# Mutating a helical minibinder against a bacterial DUF3168 protein

The target, a bacterial DUF3168 domain-containing protein: MTQLSVAQNLYTMLTGSTALMAKIKGVYDVVPENTAGPYIAIGQLQSLRGRLLSDNERAWYADIHIWSSYQGRKEVLEIADLISPVIPPGWFAEELTVIQDPSGWYHGVLTLKGYDR

The starting 78-residue minibinder: RRRKLSLEEKEERALAIIEELAAEAAANGSDSMFDRGYKELYRALSELFGGNFTEIRREFEKFVQRYKRLRRERRRRR

Here is the predicted structure of the unmutated complex.
Amino acid sequence: MTQLSVAQNLYTMLTGSTALMAKIKGVYDVVPENTAGPYIAIGQLQSLRGRLLSDNERAWYADIHIWSSYQGRKEVLEIADLISPVIPPGWFAEELTVIQDPSGWYHGVLTLKGYDR
Amino acid sequence: RRRKLSLEEKEERALAIIEELAAEAAANGSDSMFDRGYKELYRALSELFGGNFTEIRREFEKFVQRYKRLRRERRRRR
């Protein structure tokens, strides 16, 4: 896997979900100015090599950012639940963090982990 | 302050603050330090970006990602 292919696969997987796309304004790499919530931004990808330098196994981490202006956690949680069934094979949701942003929006971060091999 | 900062200069300044706050939160390991870091960052970003909330949210994404990366790296160490 490469960074580009991982990013493209995640984007395609998310935008291919009719249920998810009906709930959000879009999935963005670069969020347009003044985009209304709710929306998803695909975060920075991280690839970590195995503990041995000769080990070709790599773990990939991808952060999926969910931004919601709904007052409460409900909308972020609903959107996160729609992402779970469309995660690519070999990937899994490792962690969901939900933060109330000081501006009044809710910021969800769904961390996906996958292995290359 | 003699000149207005360019967008690139604001992003560089924001990244330095993000790195510092994320490292503090990850080193402490408590959820309360993460929450404090997030709130302190909001104040700094508001000063840098004003009401450009789209940019402020992008910077928060970087903060959370940096924090999680540092936390992962600590958990992998012996």

The site was a face of β-strands with flanking loops. On the target, W67, W105, I99 and V109 offered nonpolar surface, beside polar Q44, Q46 and H65 and acidic D63 and E95. Binder helix 3 lay across these strands, while helix 2 covered the region around target I99 and P102.

All structures and binding effects here were computed, so however reasonable they look, none is a measurement. Each design added mutations to the parent sequence, the best binder at that point. Residues belong to the binder unless marked as the target's.

## 1. V64A+Q65L

In helix 3, V64 touched target V109, while Q65 hydrogen-bonded to target H65 and the Q44 backbone. The pair was predicted to impair binding. A64 still reached target V109, but L65 merely rested against target Q44, suggesting that the lost hydrogen bonds mattered.

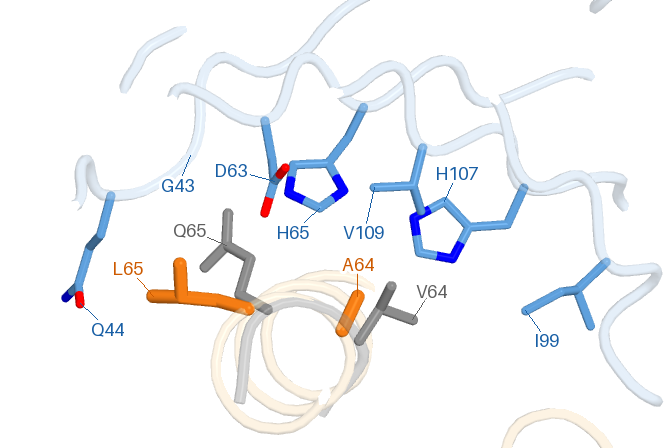
V64A+Q65L near target Q44, H65 and V109, with old side chains gray, new ones orange and target residues blue. These views use one predicted model apiece and draw its polar contacts as dashes; the text follows the consensus of the predictions, so the two can differ.

## 2. R57Q+R72Y

R57 lay against target W67 and W105; further along helix 3, R72 touched target Y61 and hydrogen-bonded to target Q46. By the model, this design was far less likely to bind. No reliable pose emerged, so either arginine, or both, could have been needed.

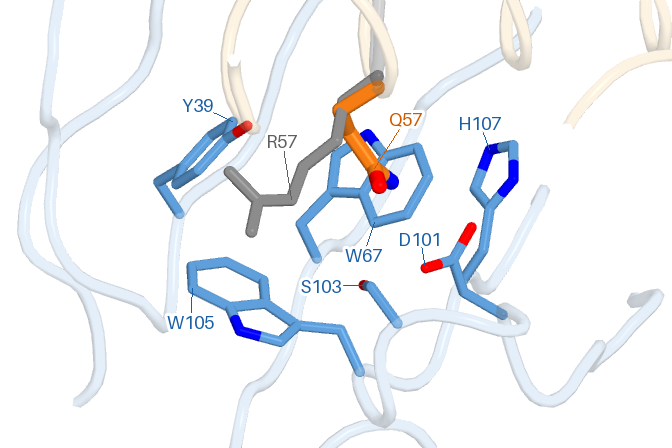
R57Q overlaid on the parent pose, beside target W67 and W105.

## 3. T54H+R69A

T54 met the target loop at V31 and E33 and hydrogen-bonded to its N34 backbone; R69 touched target Q46. Predicted binding was essentially unchanged, and the parent sequence stayed. H54 kept the packing without the hydrogen bond, and A69 bonded to target Q46 through its backbone, so neither original side chain seemed essential.

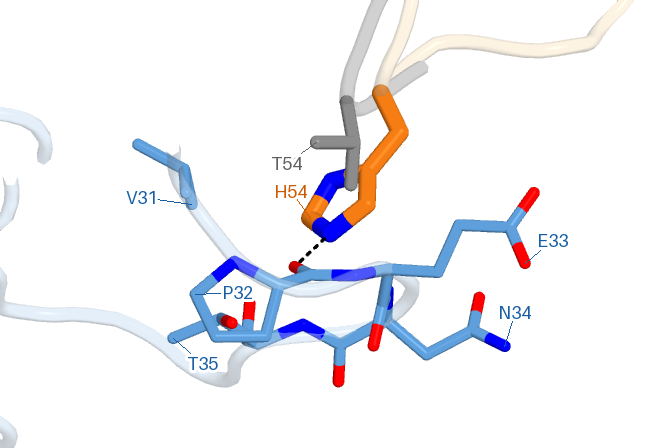
T54H beside target V31, E33 and N34.

## 4. Y38V+R57M

Y38, in helix 2, covered target I99, D101 and P102 and hydrogen-bonded to target H107; R57 lay on the target tryptophans. The mutations were predicted to destabilize the complex severely. The binder could not be placed with confidence. Valine lacks tyrosine's reach and methionine lacks arginine's charge, either a plausible cause.

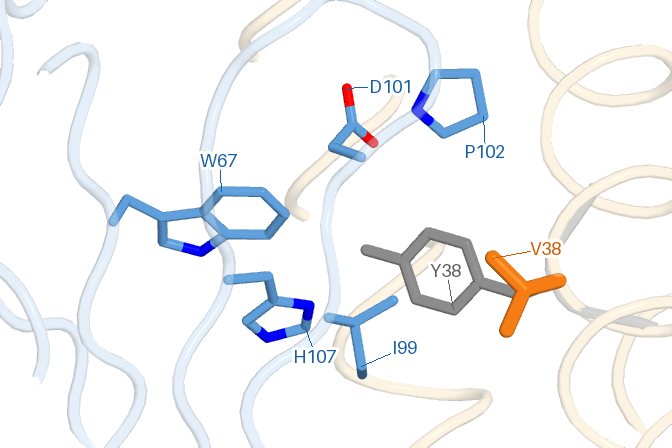
Y38V overlaid on the parent pose, near target I99, P102 and H107.

## 5. F34Y+V64N

F34 and V64 made nonpolar contacts with target I99 and V109, respectively. The modelled interface deteriorated sharply, leaving no dependable pose. Both replacements added polar groups, which may have been costly to bury against hydrocarbon.

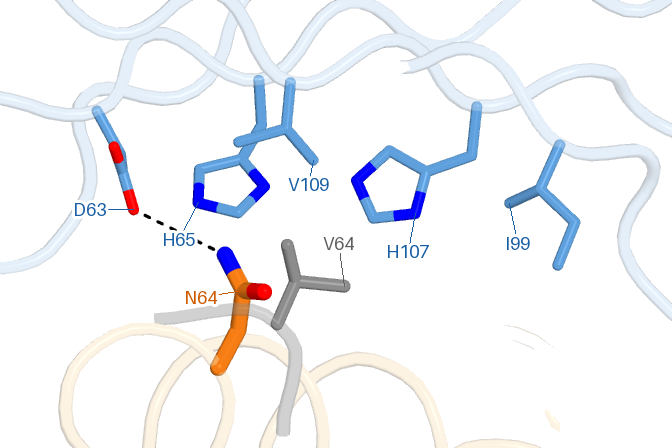
V64N among target H65, H107 and V109.

## 6. K68Q+E73D

K68 formed a salt bridge with target E95, hydrogen-bonded to target T97 and touched target V109; E73 only grazed target Q46. This design was less likely to bind, by the model. Q68 traded the lysine's contacts for a hydrogen bond to target T111, perhaps a poor exchange, while D73 remained peripheral.

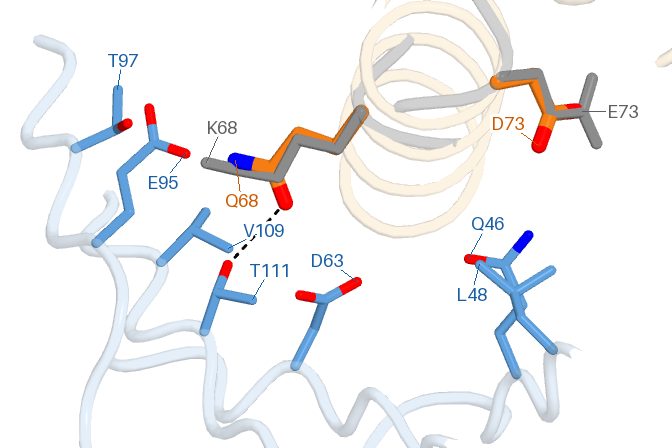
K68Q+E73D with target Q46, E95 and T111.

## 7. E61S+K68F

E61 lay against target H65 and W67, hydrogen-bonding to the latter, and K68 paired with target E95. The changes were predicted to impair binding greatly. S61 kept the bond but lost the packing on target W67; F68 met target T97 and V109 without a salt bridge. Q65 also lost its bond to target H65, so several losses may have added up.

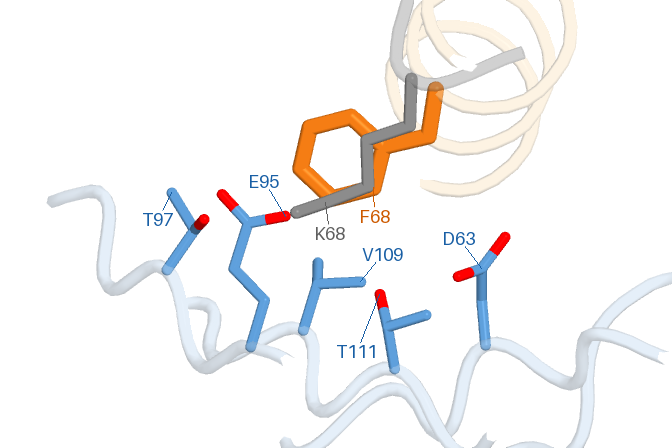
K68F near target E95, T97 and V109.

## 8. K39R+R57Y

K39, in helix 2, had no lasting target contact, whereas R57 leaned on target W67 and W105. Binding became far less likely in the model, which found no convincing pose. Position 57 was the likelier culprit, perhaps because a rigid ring could not substitute for a flexible cation.

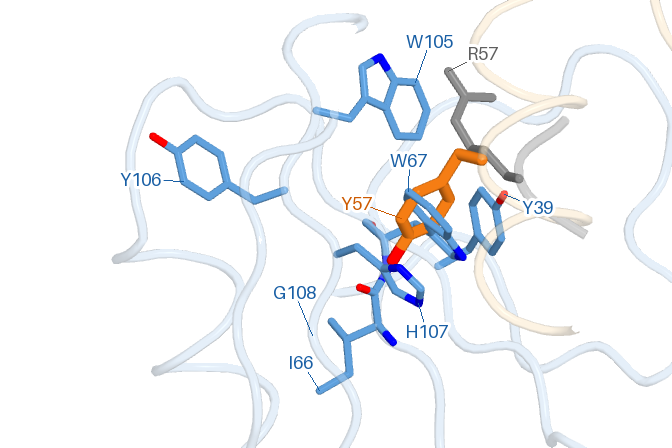
R57Y overlaid on the parent pose, with target Y39, W67 and W105.

## 9. I17V+Q65D

I17, in helix 1, made no steady target contact; Q65 sat against target G43, Q44, D63 and H65. The pair was predicted to improve binding and entered the parent sequence. V17 stayed off the interface. D65 kept the hydrogen bonds and added a backbone bond to target Q44, while V64 gained target H65. The shorter polar side chain may have seated the helix better, despite the like charge of nearby target D63.

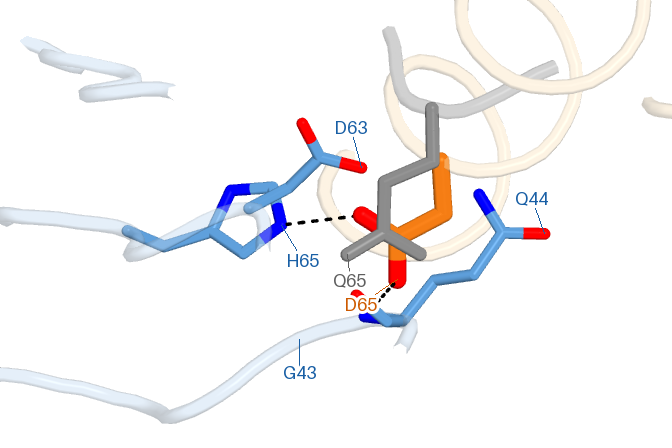
Q65D with target G43, Q44, D63 and H65.

## 10. R3E+E61S

R3, in the N-terminal loop, had no regular target partner; E61 engaged target H65 and W67. The modelled interface deteriorated greatly. S61 again kept its hydrogen bond, but neither it nor F60 packed against target W67, and D31 approached like-charged target E95. With design 7, this suggested that serine was too small here, although it was never tested alone.

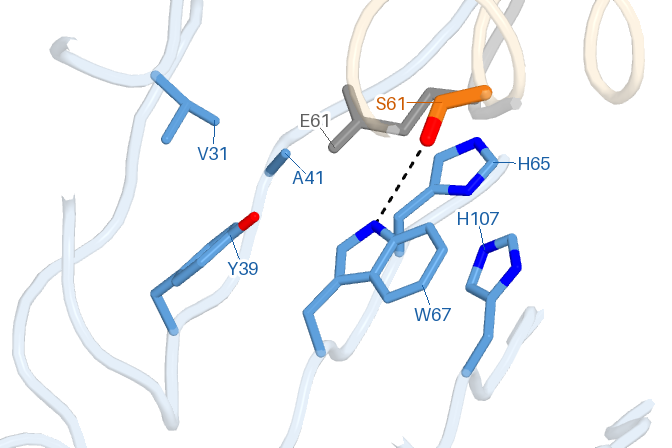
E61S beside target H65 and W67.

## 11. R66M+E73G

R66 brushed target Q44, and E73 now hydrogen-bonded to target Q46. These mutations were predicted to destabilize the complex strongly, and no trustworthy pose remained. Such modest contacts hardly explained it; glycine may have loosened helix 3.

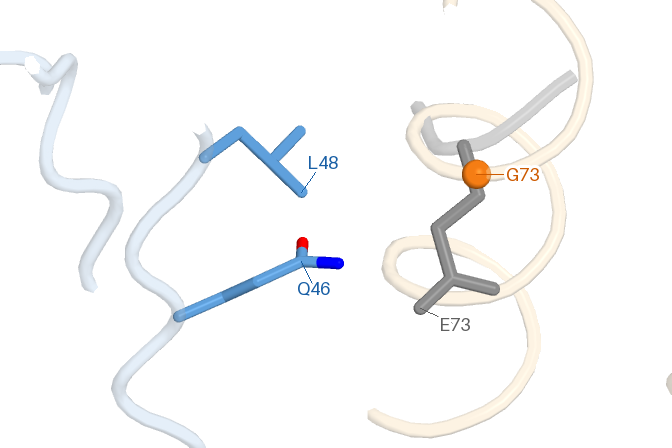
E73G overlaid on the parent pose, near target Q46 and L48.

## 12. R57L+D65P

R57 rested on the target tryptophans, and D65 bonded to target Q44 and H65. By the model, binding was much less likely. The pose was unresolved, but proline probably disturbed the middle of helix 3, and leucine removed the charge beside the aromatic rings.

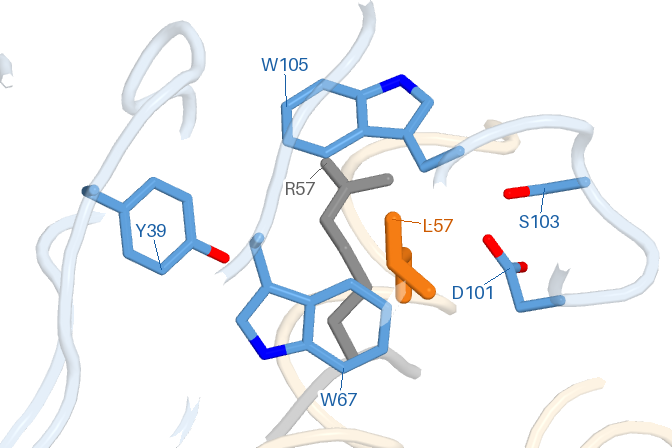
R57L overlaid on the parent pose, beside target W67 and W105.

## 13. K68L+R69A

K68 contacted target E95 and V109, while R69 engaged target Q44 and Q46. The modelled interface improved, and both mutations were carried forward. L68 lay against target D63, and A69 kept only the backbone bond to target Q46. The contacts did not explain the gain, since a salt bridge was lost; less crowding of positive charge along helix 3 may have helped.

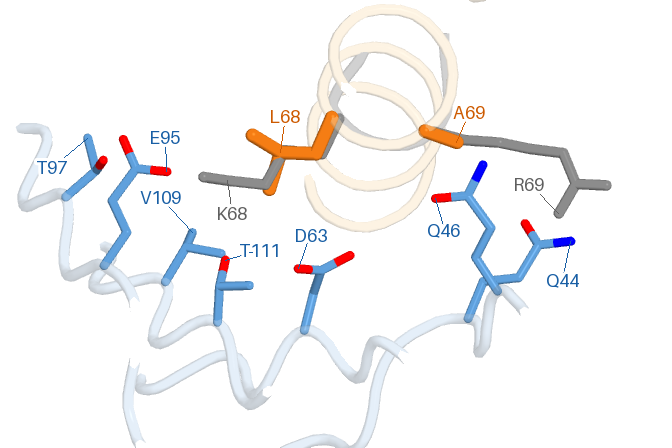
K68L+R69A with target Q44, Q46, D63 and E95.

## 14. Y38R+R58E

Y38 touched target I99 and P102 and bonded to target H107; R58 lay against target V30 and V31. The pair was predicted to impair binding severely. Without a reliable pose, loss of the aromatic ring could not be separated from the charge reversal.

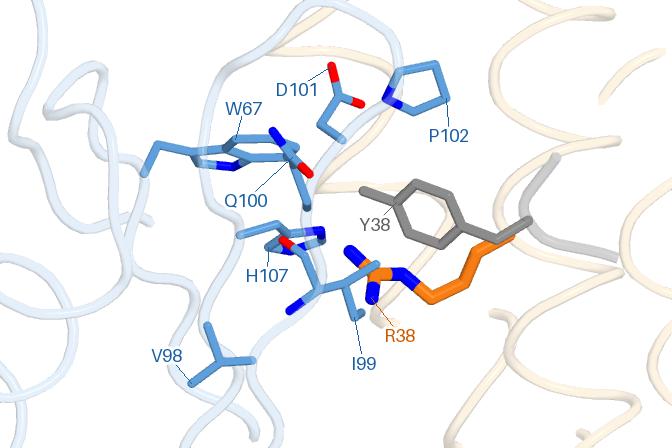
Y38R overlaid on the parent pose, near target I99, P102 and H107.

## 15. D65T+R72G

D65 bonded to target Q44 and H65; R72 contacted target Q46 and Y61 and now formed a salt bridge with target D63. The modelled interface deteriorated badly. T65 hydrogen-bonded to target D63 and H65, but G72 held nothing, and V64, L68 and A69 all lost contacts. That stretch of helix may have loosened without the arginine.

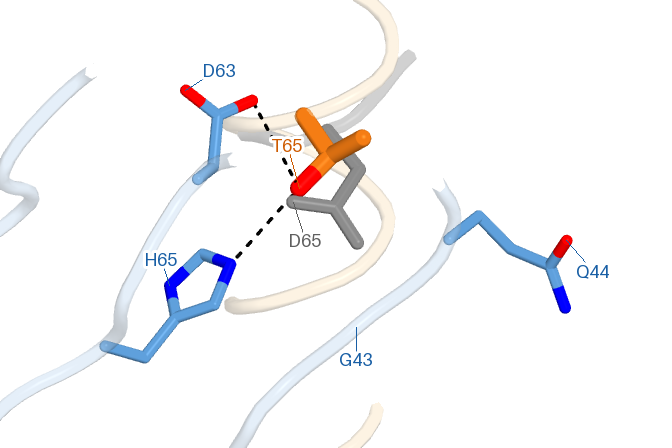
D65T beside target Q44, D63 and H65.

## 16. L68Q+R72V

Both L68 and R72 met target D63, with R72 also reaching target Q46 and Y61. A large destabilization of the complex was predicted, and the binder's placement was uncertain. Valine could supply neither arginine's reach nor its charge, though Q68 may have contributed.

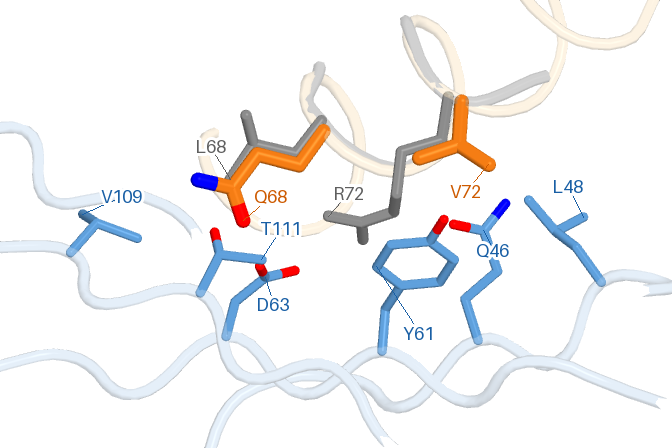
L68Q+R72V overlaid on the parent pose, with target Q46, Y61 and D63.

## 17. Y42H+F60V

Y42, in helix 2, touched target P102, and F60, in helix 3, touched target W67. The mutations were predicted to stabilize the complex and joined the parent sequence. Both contacts survived, while H42 added a hydrogen bond to target D101 and R57 gained one to target Y39. Smaller side chains may have allowed a closer fit, but neither could take sole credit.

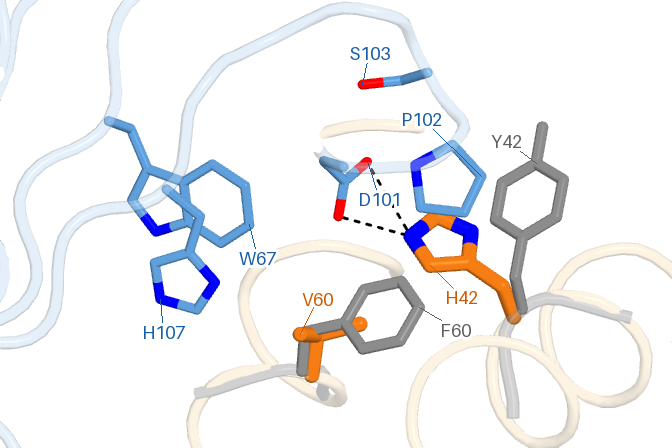
Y42H+F60V with target W67, D101 and P102.

## 18. N28D+D35L

Neither N28 in helix 1 nor D35 in helix 2 contacted the target consistently. The design was about as likely to bind, by the model, and was not kept. L35 reached target I99 and D28 stayed unengaged, while R58 lost target V30; the added packing apparently brought no net benefit.

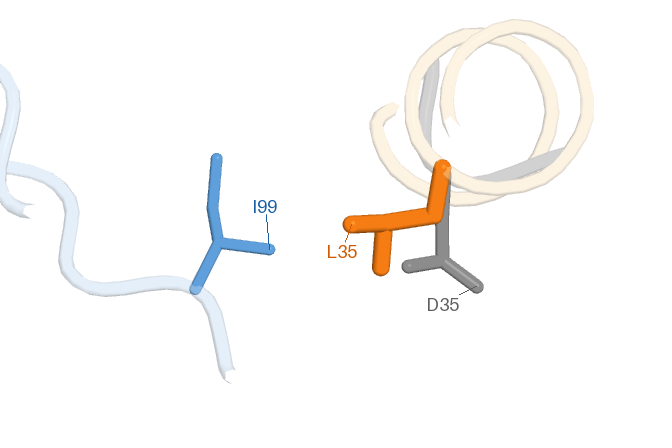
D35L beside target I99.

## What the target wants from a binder

Design 17 was the best overall, carrying I17V+Y42H+F60V+Q65D+K68L+R69A, and was predicted to bind far better than the start, with a confidently modelled interface.

Its sequence: RRRKLSLEEKEERALAVIEELAAEAAANGSDSMFDRGYKELHRALSELFGGNFTEIRREVEKFVDRYLALRRERRRRR

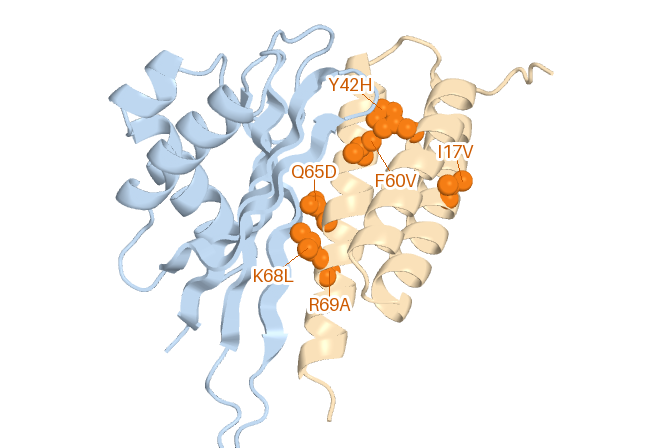
The final complex, with the target pale blue, the binder pale orange and mutated side chains as orange spheres.

The predictions favored a continuous helix across the strands, with R57 on target W67 and W105, E61 on target H65 and W67, and R72 reaching target Q46, Y61 and D63. Between them, they favored nonpolar V64 over target V109 and hydrogen-bonding D65 beside target Q44 and H65. Helix 2 contributed F34 and Y38 over target I99, with H42 bonding to target D101. Smaller side chains suited positions 60, 68 and 69 in the combinations retained, while R71 kept a salt bridge to target E95.

The predictions disfavored every design that replaced Y38, R57, E61, V64 or R72, or put glycine or proline into helix 3. Because mutations always came in pairs, these preferences for individual positions remain inferences.